Target, a bacterial DUF4440 domain-containing protein: MRAQNKPVQLMHADEQKIRDLIATWLRASAAGDLPQLLKLMAEDVVFLIPGRPPMRGRDAFAANFQTALQHFQISATSQIQEIQISGEMAYCWNHLSVTMTPRQEGSPVQRSGFVLSIMRKNPDGNWILFRDANLLAAEPVSPLS

Starting minibinder, 78 residues: GKTAAELIHELLGTSNAALRAIRAGSDDEAELRRLLRELDELIPQVDASDSEFAWALYDVGRRARRDLQRYIDRRFPR

Modelled complex:
């Protein structure tokens, strides 16, 4: 019995679930599917946002997301840089680009940057977002004459 | 103070009005300057908001303010 090392096949399954979590998050955000997003996070989730107080819990996320959807179409892309799994905890960091397009007047606004996410494995074997820290910033503009 | 929903509605409404006035080539300096003052009042209140998505509202408002100021400067030089 190999009590100390996970088999390679098991590591691929957990890693794939984390990749699927991120993909589902992006699709649900674009679709405005708040119920799906809430299933992907812990009840005591914390979002750390530069220059702002921590956003704590599903209810705070839900209120902010619903308000954003009323006024913006949300789209995002992510390029996963690293996933590391240790027991029932994991971290993932990715390059995220978020575009928010006003539903009425105005041009889309965009932020991009790296995000570090910490995930937790539920007793049912599924992974959820536990902590999220974003380093999103406005994209640099090219010099123009 | 204003709820997050009220602030979003007011800031986006004022931003939209400013952009429409610019596109229409408005000559109403008093109204344009009123919209500019309203943007200056509303934008800092977004910074106080505890919202992951507040950055989008802030960026929309600041772009509208910048475009409106540039239009006023060009149309009504002093």
């Amino acid at each position: 019995m190999r009590a100390q090392n996970k088999p390679v096949q098991l590591m691929h399954a957990d890693e794939q679930k984390i990749r699927d979590l991120i993909a589902t998050w992006l699709r649900a955000s674009a679709a405005g599917d708040l119920p799906q997003l809430l299933k992907l996070m812990a009840e005591d989730v914390v979002f750390l946002i530069p220059g702002r107080p921590p956003m704590r819990g599903r209810d705070a996320f839900a209120a902010n997301f619903q308000t954003a959807l009323q006024h913006f179409q949300i789209s995002a892309t992510s390029q996963i840089q690293e996933i590391q799994i240790s027991g029932e905890m994991a971290y993932c960091w990715n390059h995220l680009s978020v575009t928010m397009t006003p539903r009425q007047e105005g041009s889309p606004v965009q932020r991009s940057g790296f995000v570090l996410s910490i995930m937790r494995k539920n007793p049912d074997g599924n992974w959820i977002l536990f902590r999220d820290a974003n380093l999103l910033a406005a994209e640099p503009v090219s010099p123009l004459s | 103070g204003k709820t997050a929903a009220e602030l979003i509605h007011e800031l986006l409404g004022t931003s939209n009005a400013a952009l429409r006035a610019i596109r229409a080539g408005s000559d109403d300096e008093a109204e344009l300057r009123r919209l500019l003052r309203e943007l200056d009042e509303l934008i800092p209140q977004v910074d106080a908001s505890d919202s992951e998505f507040a950055w989008a509202l802030y960026d929309v408002g600041r772009r509208a303010r910048r475009d409106l100021q540039r239009y006023i400067d060009r149309r009504f030089p002093r």

The site combined a target helix bearing Asn64, Ala68 and His71, strands bearing Phe72, Met100, Val109 and Arg111, and loops bearing Arg52 and Glu105. The binder met it with helix 1, helix 3 and the loop preceding helix 3. All structures and binding changes were computed predictions rather than measurements.

## Design 1: position 56

Following replacement of alanine 56 with tryptophan, the binder was predicted to bind less tightly than the starting design, which remained the lead. Ala56, in helix 3, had rested against target Phe72 and Met100. The variant could not be placed reliably, perhaps because an indole ring needed more room than that spot offered.

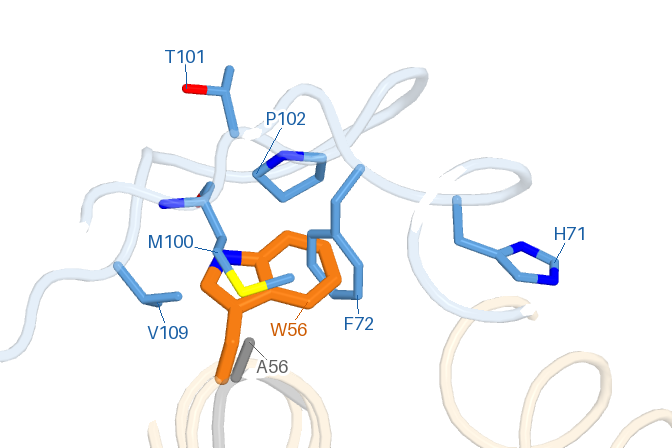
Alanine 56 to tryptophan, laid onto the earlier pose near target Phe72 and Met100, with the old side chain gray, the new one orange and target residues blue. Throughout, dashed lines are the polar contacts of just the one model drawn; some don't hold up in repeat predictions, and the text doesn't count them.

## Design 2: positions 47 and 56

There was reason to expect that changing aspartate 47 to alanine and alanine 56 to glutamine weakened binding. The binder's loop residue Asp47 had made a backbone hydrogen bond to target Arg52. No dependable pose emerged; crowding at position 56 was again plausible, but the two effects could not be separated.

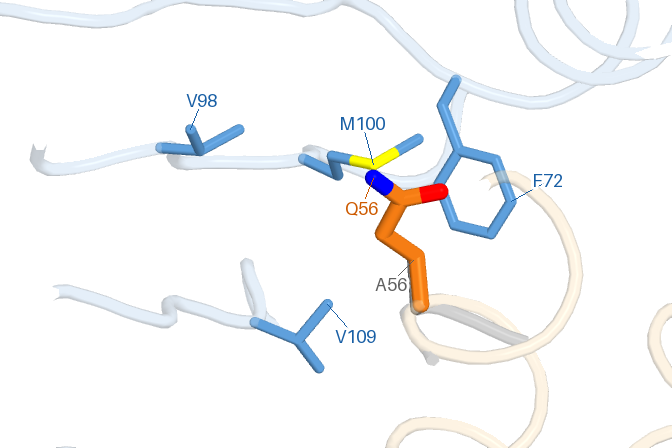
Alanine 56 to glutamine, laid onto the earlier pose near target Phe72 and Met100.

## Design 3: position 8

This design changed isoleucine 8 to asparagine. The predicted outcome was a large gain of affinity, making it the current lead. Both side chains, on helix 1, touched target His71, but the binder shifted and gained salt bridges from Arg20 to target Glu105 and from Asp47 to target Arg52. The benefit probably came from this repositioning.

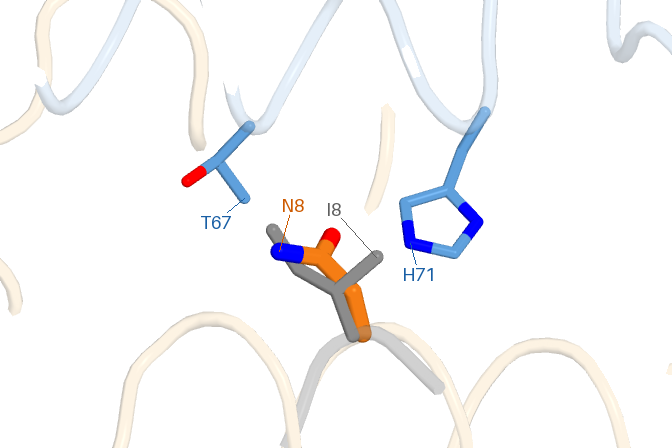
Isoleucine 8 to asparagine, with target Thr67 and His71.

## Design 4: position 20

Following the change of arginine 20 to lysine, the binder was predicted to bind far less tightly than the current lead. Lysine still lay against target Glu105 but lost the salt bridge. Positive charge alone seemed insufficient at this helix 1 position, where arginine offered longer reach and more hydrogen bond donors.

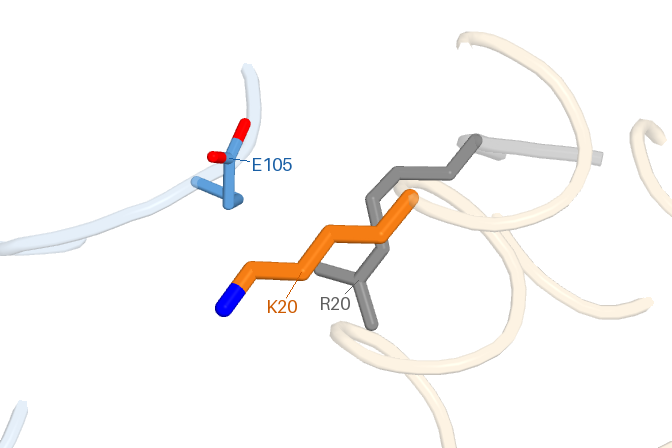
Arginine 20 to lysine, with target Glu105.

## Design 5: position 12

Changing leucine 12 to methionine was expected to strengthen binding, and the replacement was kept. Leu12, in helix 1, had touched only target His71, whereas the longer, flexible methionine also reached Phe72, plausibly extending the hydrophobic contact. Binder Asn16 gained a hydrogen bond to target Gln104, and Asn8 moved from target His71 to Thr67, although Val46 lost its backbone bond to target Arg52.

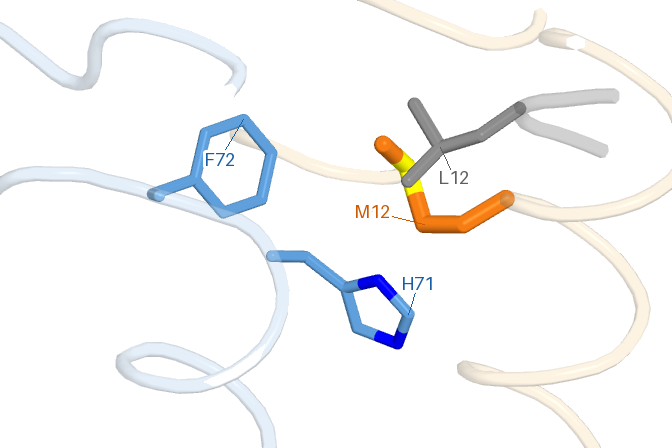
Leucine 12 to methionine, with target His71 and Phe72.

## Design 6: positions 16 and 52

For asparagine 16 to threonine with glutamate 52 to tyrosine, the predicted outcome was essentially unchanged affinity, and neither was kept. Binder Thr16 stayed against target Gln104 and Glu105 without the hydrogen bond. In helix 3, Tyr52 removed a negative charge near target Asp132 and traded contact with target Phe47 for a backbone hydrogen bond to Asn64. The effects may have been small or may have cancelled.

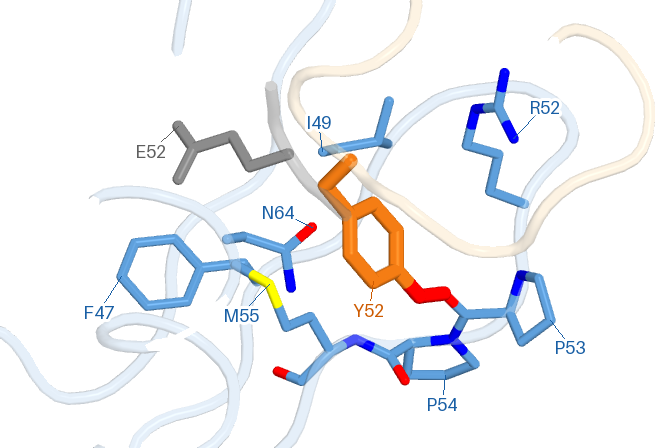
Glutamate 52 to tyrosine, with target Phe47, Ile49, Met55 and Asn64.

## Design 7: positions 52 and 56

Following the changes of glutamate 52 to tyrosine and alanine 56 to methionine, modelled binding was far weaker. Tyr52 hydrogen-bonded to target Asn64 and Asn134, and Met56 added contact with target Ala68, but binder Arg20 lost its salt bridge to target Glu105. Because tyrosine had been tolerated in design 6, bulk at position 56 was the likelier cause.

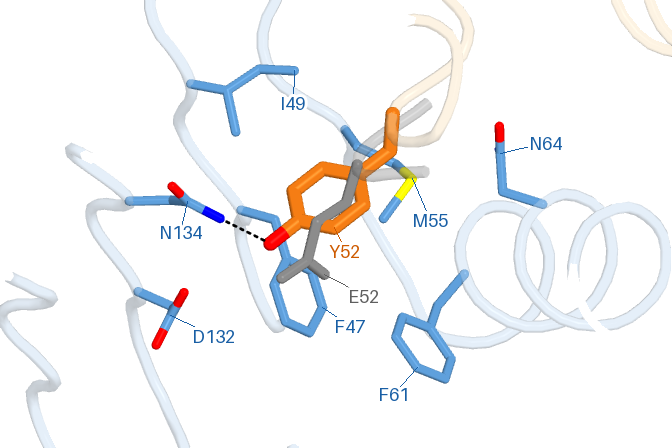
Glutamate 52 to tyrosine, with target Met55, Asn64, Asp132 and Asn134.

## Design 8: positions 8 and 55

There was reason to expect that changing asparagine 8 to histidine and tryptophan 55 to aspartate made binding weaker. His8 only grazed target Thr67 and His71. Trp55, in helix 3, had covered target Val98, Met100, Val109, Gln110 and Arg111. Aspartate instead formed a salt bridge with target Arg52 and a backbone hydrogen bond to Arg111, probably a poor exchange for broad aromatic packing.

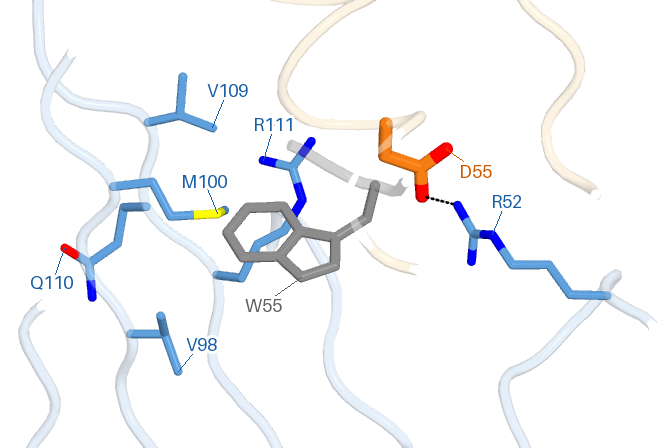
Tryptophan 55 to aspartate, with target Arg52, Val98, Met100 and Arg111.

## Design 9: positions 53 and 63

This design changed phenylalanine 53 to valine and arginine 63 to leucine. The predicted outcome was a large loss of affinity. In helix 3, Phe53 had nestled against target Phe61, Asn64, Phe65 and Ala68, while Arg63 had hydrogen-bonded to the target backbone at Ser107 and Pro108. Valine is smaller and leucine's side chain cannot form such bonds, but without a reliable pose the cause remained uncertain.

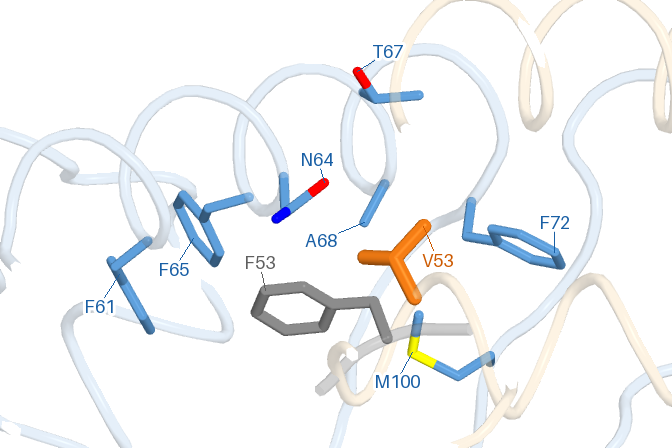
Phenylalanine 53 to valine, laid onto the earlier pose near target Phe61, Asn64, Phe65 and Ala68.

## Design 10: position 20

Following the change of arginine 20 to valine, the binder was predicted to bind less tightly. Valine still touched target Glu105 but gave up both the salt bridge to it and a hydrogen bond to target Gln104. As with lysine, the loss of arginine's polar contacts offered a likely explanation.

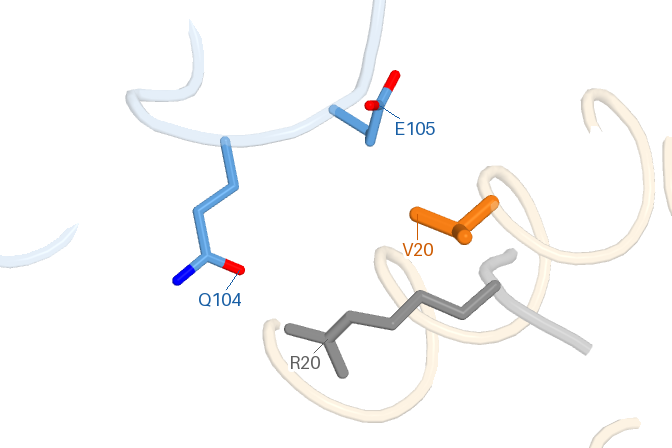
Arginine 20 to valine, with target Gln104 and Glu105.

## Design 11: positions 9 and 16

Changing histidine 9 to serine and asparagine 16 to alanine was expected to leave binding about the same, so the current lead stood. Either residue at binder position 9 merely brushed target His71. Ala16 kept contact with target Gln104 and Glu105, suggesting again that the asparagine's hydrogen bond was dispensable.

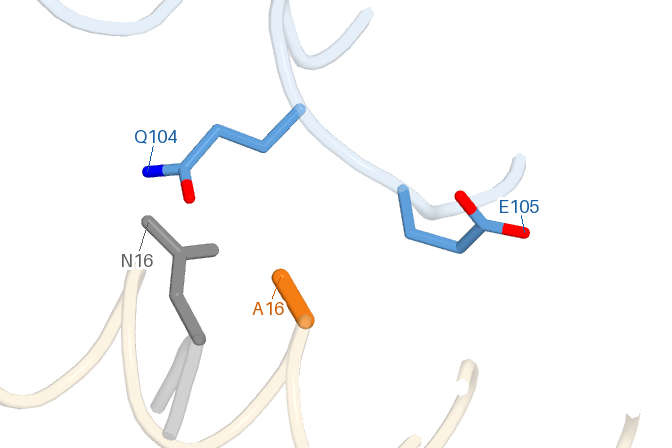
Asparagine 16 to alanine, with target Gln104 and Glu105.

## Design 12: positions 55 and 59

For tryptophan 55 to glutamine with aspartate 59 to tyrosine, the predicted outcome was a large loss of affinity. Asp59, one helical turn from Trp55, had touched target Val109 and formed a salt bridge with target Arg111. No trustworthy pose was obtained, but removing both the aromatic surface and the charge presumably undermined the hold on the target strands.

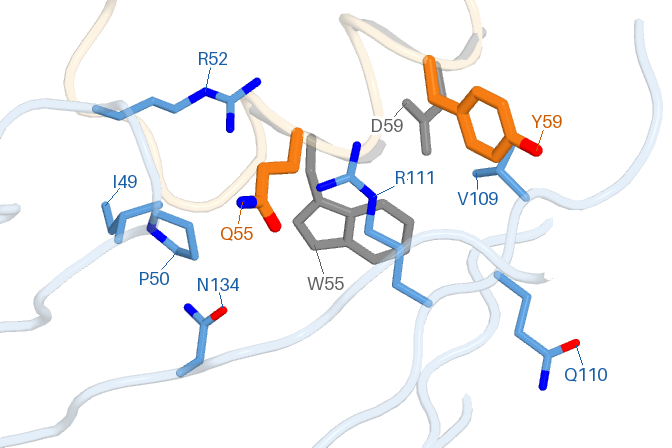
Tryptophan 55 to glutamine and aspartate 59 to tyrosine, laid onto the earlier pose near target Val109 and Arg111.

## Design 13: positions 52 and 63

Following the changes of glutamate 52 to alanine and arginine 63 to asparagine, the binder was predicted to bind more tightly and became the current lead. Ala52 touched target Met55 and Asn64, with a backbone hydrogen bond to the latter, and carried no charge to repel target Asp132. Asn63 lost arginine's bonds to the target backbone. Relief of repulsion may have helped, although design 6 had removed the same charge without a net gain, and neither replacement was tested alone.

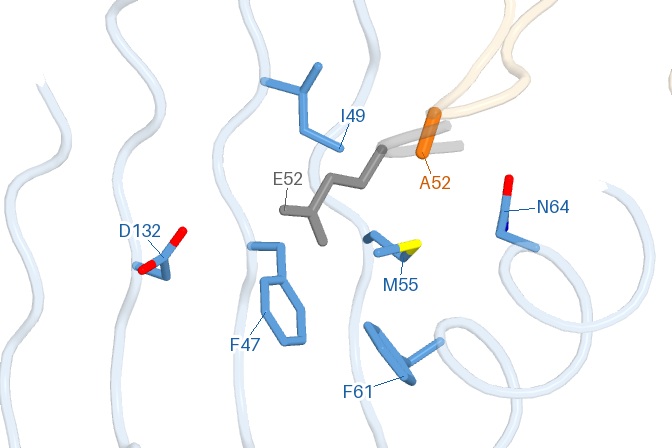
Glutamate 52 to alanine, with target Met55, Asn64 and Asp132.

## Design 14: positions 53 and 57

There was reason to expect that changing phenylalanine 53 to proline and leucine 57 to alanine strengthened binding, and both were carried forward. Pro53 sat against target Asn64, Thr67 and Ala68, while Ala57 largely withdrew from target Phe72. Binder His9 gained a hydrogen bond to target His71, and Ala48 a backbone bond to target Arg111, as backbone bonds to target Arg52 were lost. Proline is often tolerated near the start of a helix, and the smaller pair may have let helix 3 settle differently.

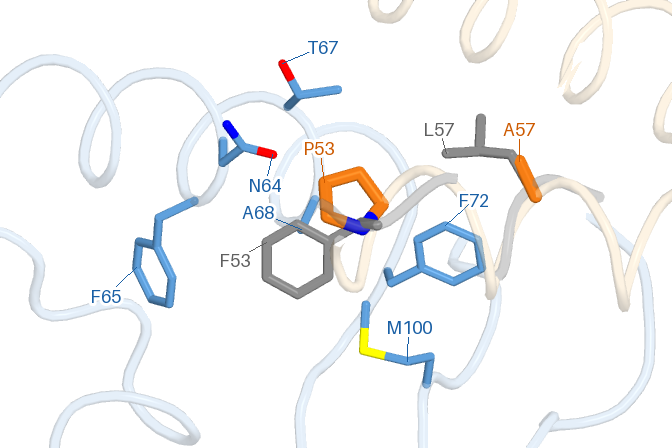
Phenylalanine 53 to proline and leucine 57 to alanine, with target Asn64, Thr67, Ala68 and Phe72.

## Design 15: positions 49 and 57

This design changed serine 49 to methionine and alanine 57 to tryptophan. The predicted outcome was a large loss of affinity. The binder's loop residue Ser49 had scarcely reached target Ile49 and Pro50, and Ala57 had only skimmed target Phe72. The larger side chains may not have fitted, though no reliable pose was available to show this.

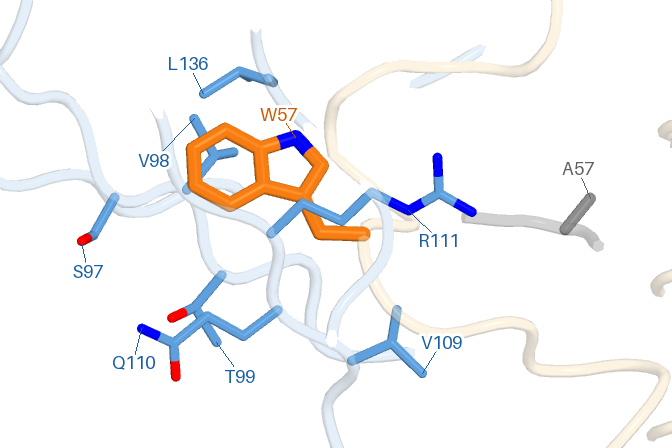
Alanine 57 to tryptophan, laid onto the earlier pose, with target Val98, Val109 and Arg111.

## Design 16: positions 20 and 49

Following the changes of arginine 20 to lysine and serine 49 to threonine, computed binding was far weaker. Lys20 lost the hydrogen bond to target Gln104. Thr49 gained a backbone bond to target Arg52, but binder Asp50 lost its salt bridge to that residue and Ala48 its bond to target Arg111. Design 4 pointed to lysine as a cause, though the altered loop may have contributed.

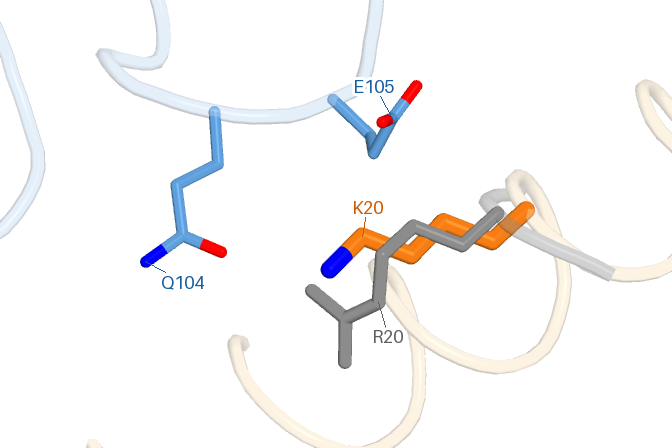
Arginine 20 to lysine, with target Gln104 and Glu105.

## Overall design and target preferences

Design 14 ranked best, with predicted binding far stronger than at the start. It carried isoleucine 8 to asparagine, leucine 12 to methionine, glutamate 52 to alanine, phenylalanine 53 to proline, leucine 57 to alanine and arginine 63 to asparagine.

Final sequence: GKTAAELNHELMGTSNAALRAIRAGSDDEAELRRLLRELDELIPQVDASDSAPAWAAYDVGRNARRDLQRYIDRRFPR

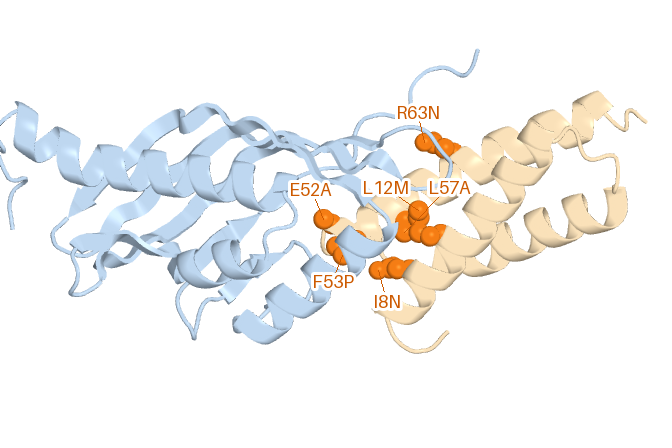
The final complex, with the target pale blue, the binder pale orange and side chains differing from the start as orange spheres.

On helix 3, the predictions favored a large aromatic at position 55 across target Val98, Met100 and Val109, a small residue at 56 against target Phe72 and Met100, and an acid at 59 facing target Arg111. On helix 1, they favored asparagine over isoleucine at 8, methionine at 12 beside target His71 and Phe72, and arginine at 20 for target Gln104 and Glu105. In the binder loop, Asp47 and Asp50 paired with target Arg52.

Ala52 with Asn63, and Pro53 with Ala57, were favored as pairs, while position 16 tolerated smaller residues. The predictions argued against enlarging position 56 or substituting lysine or valine for Arg20. On the evidence of combined replacements only, they also disfavored smaller polar residues at 55, tyrosine at 59, and bulk at 49 and 57.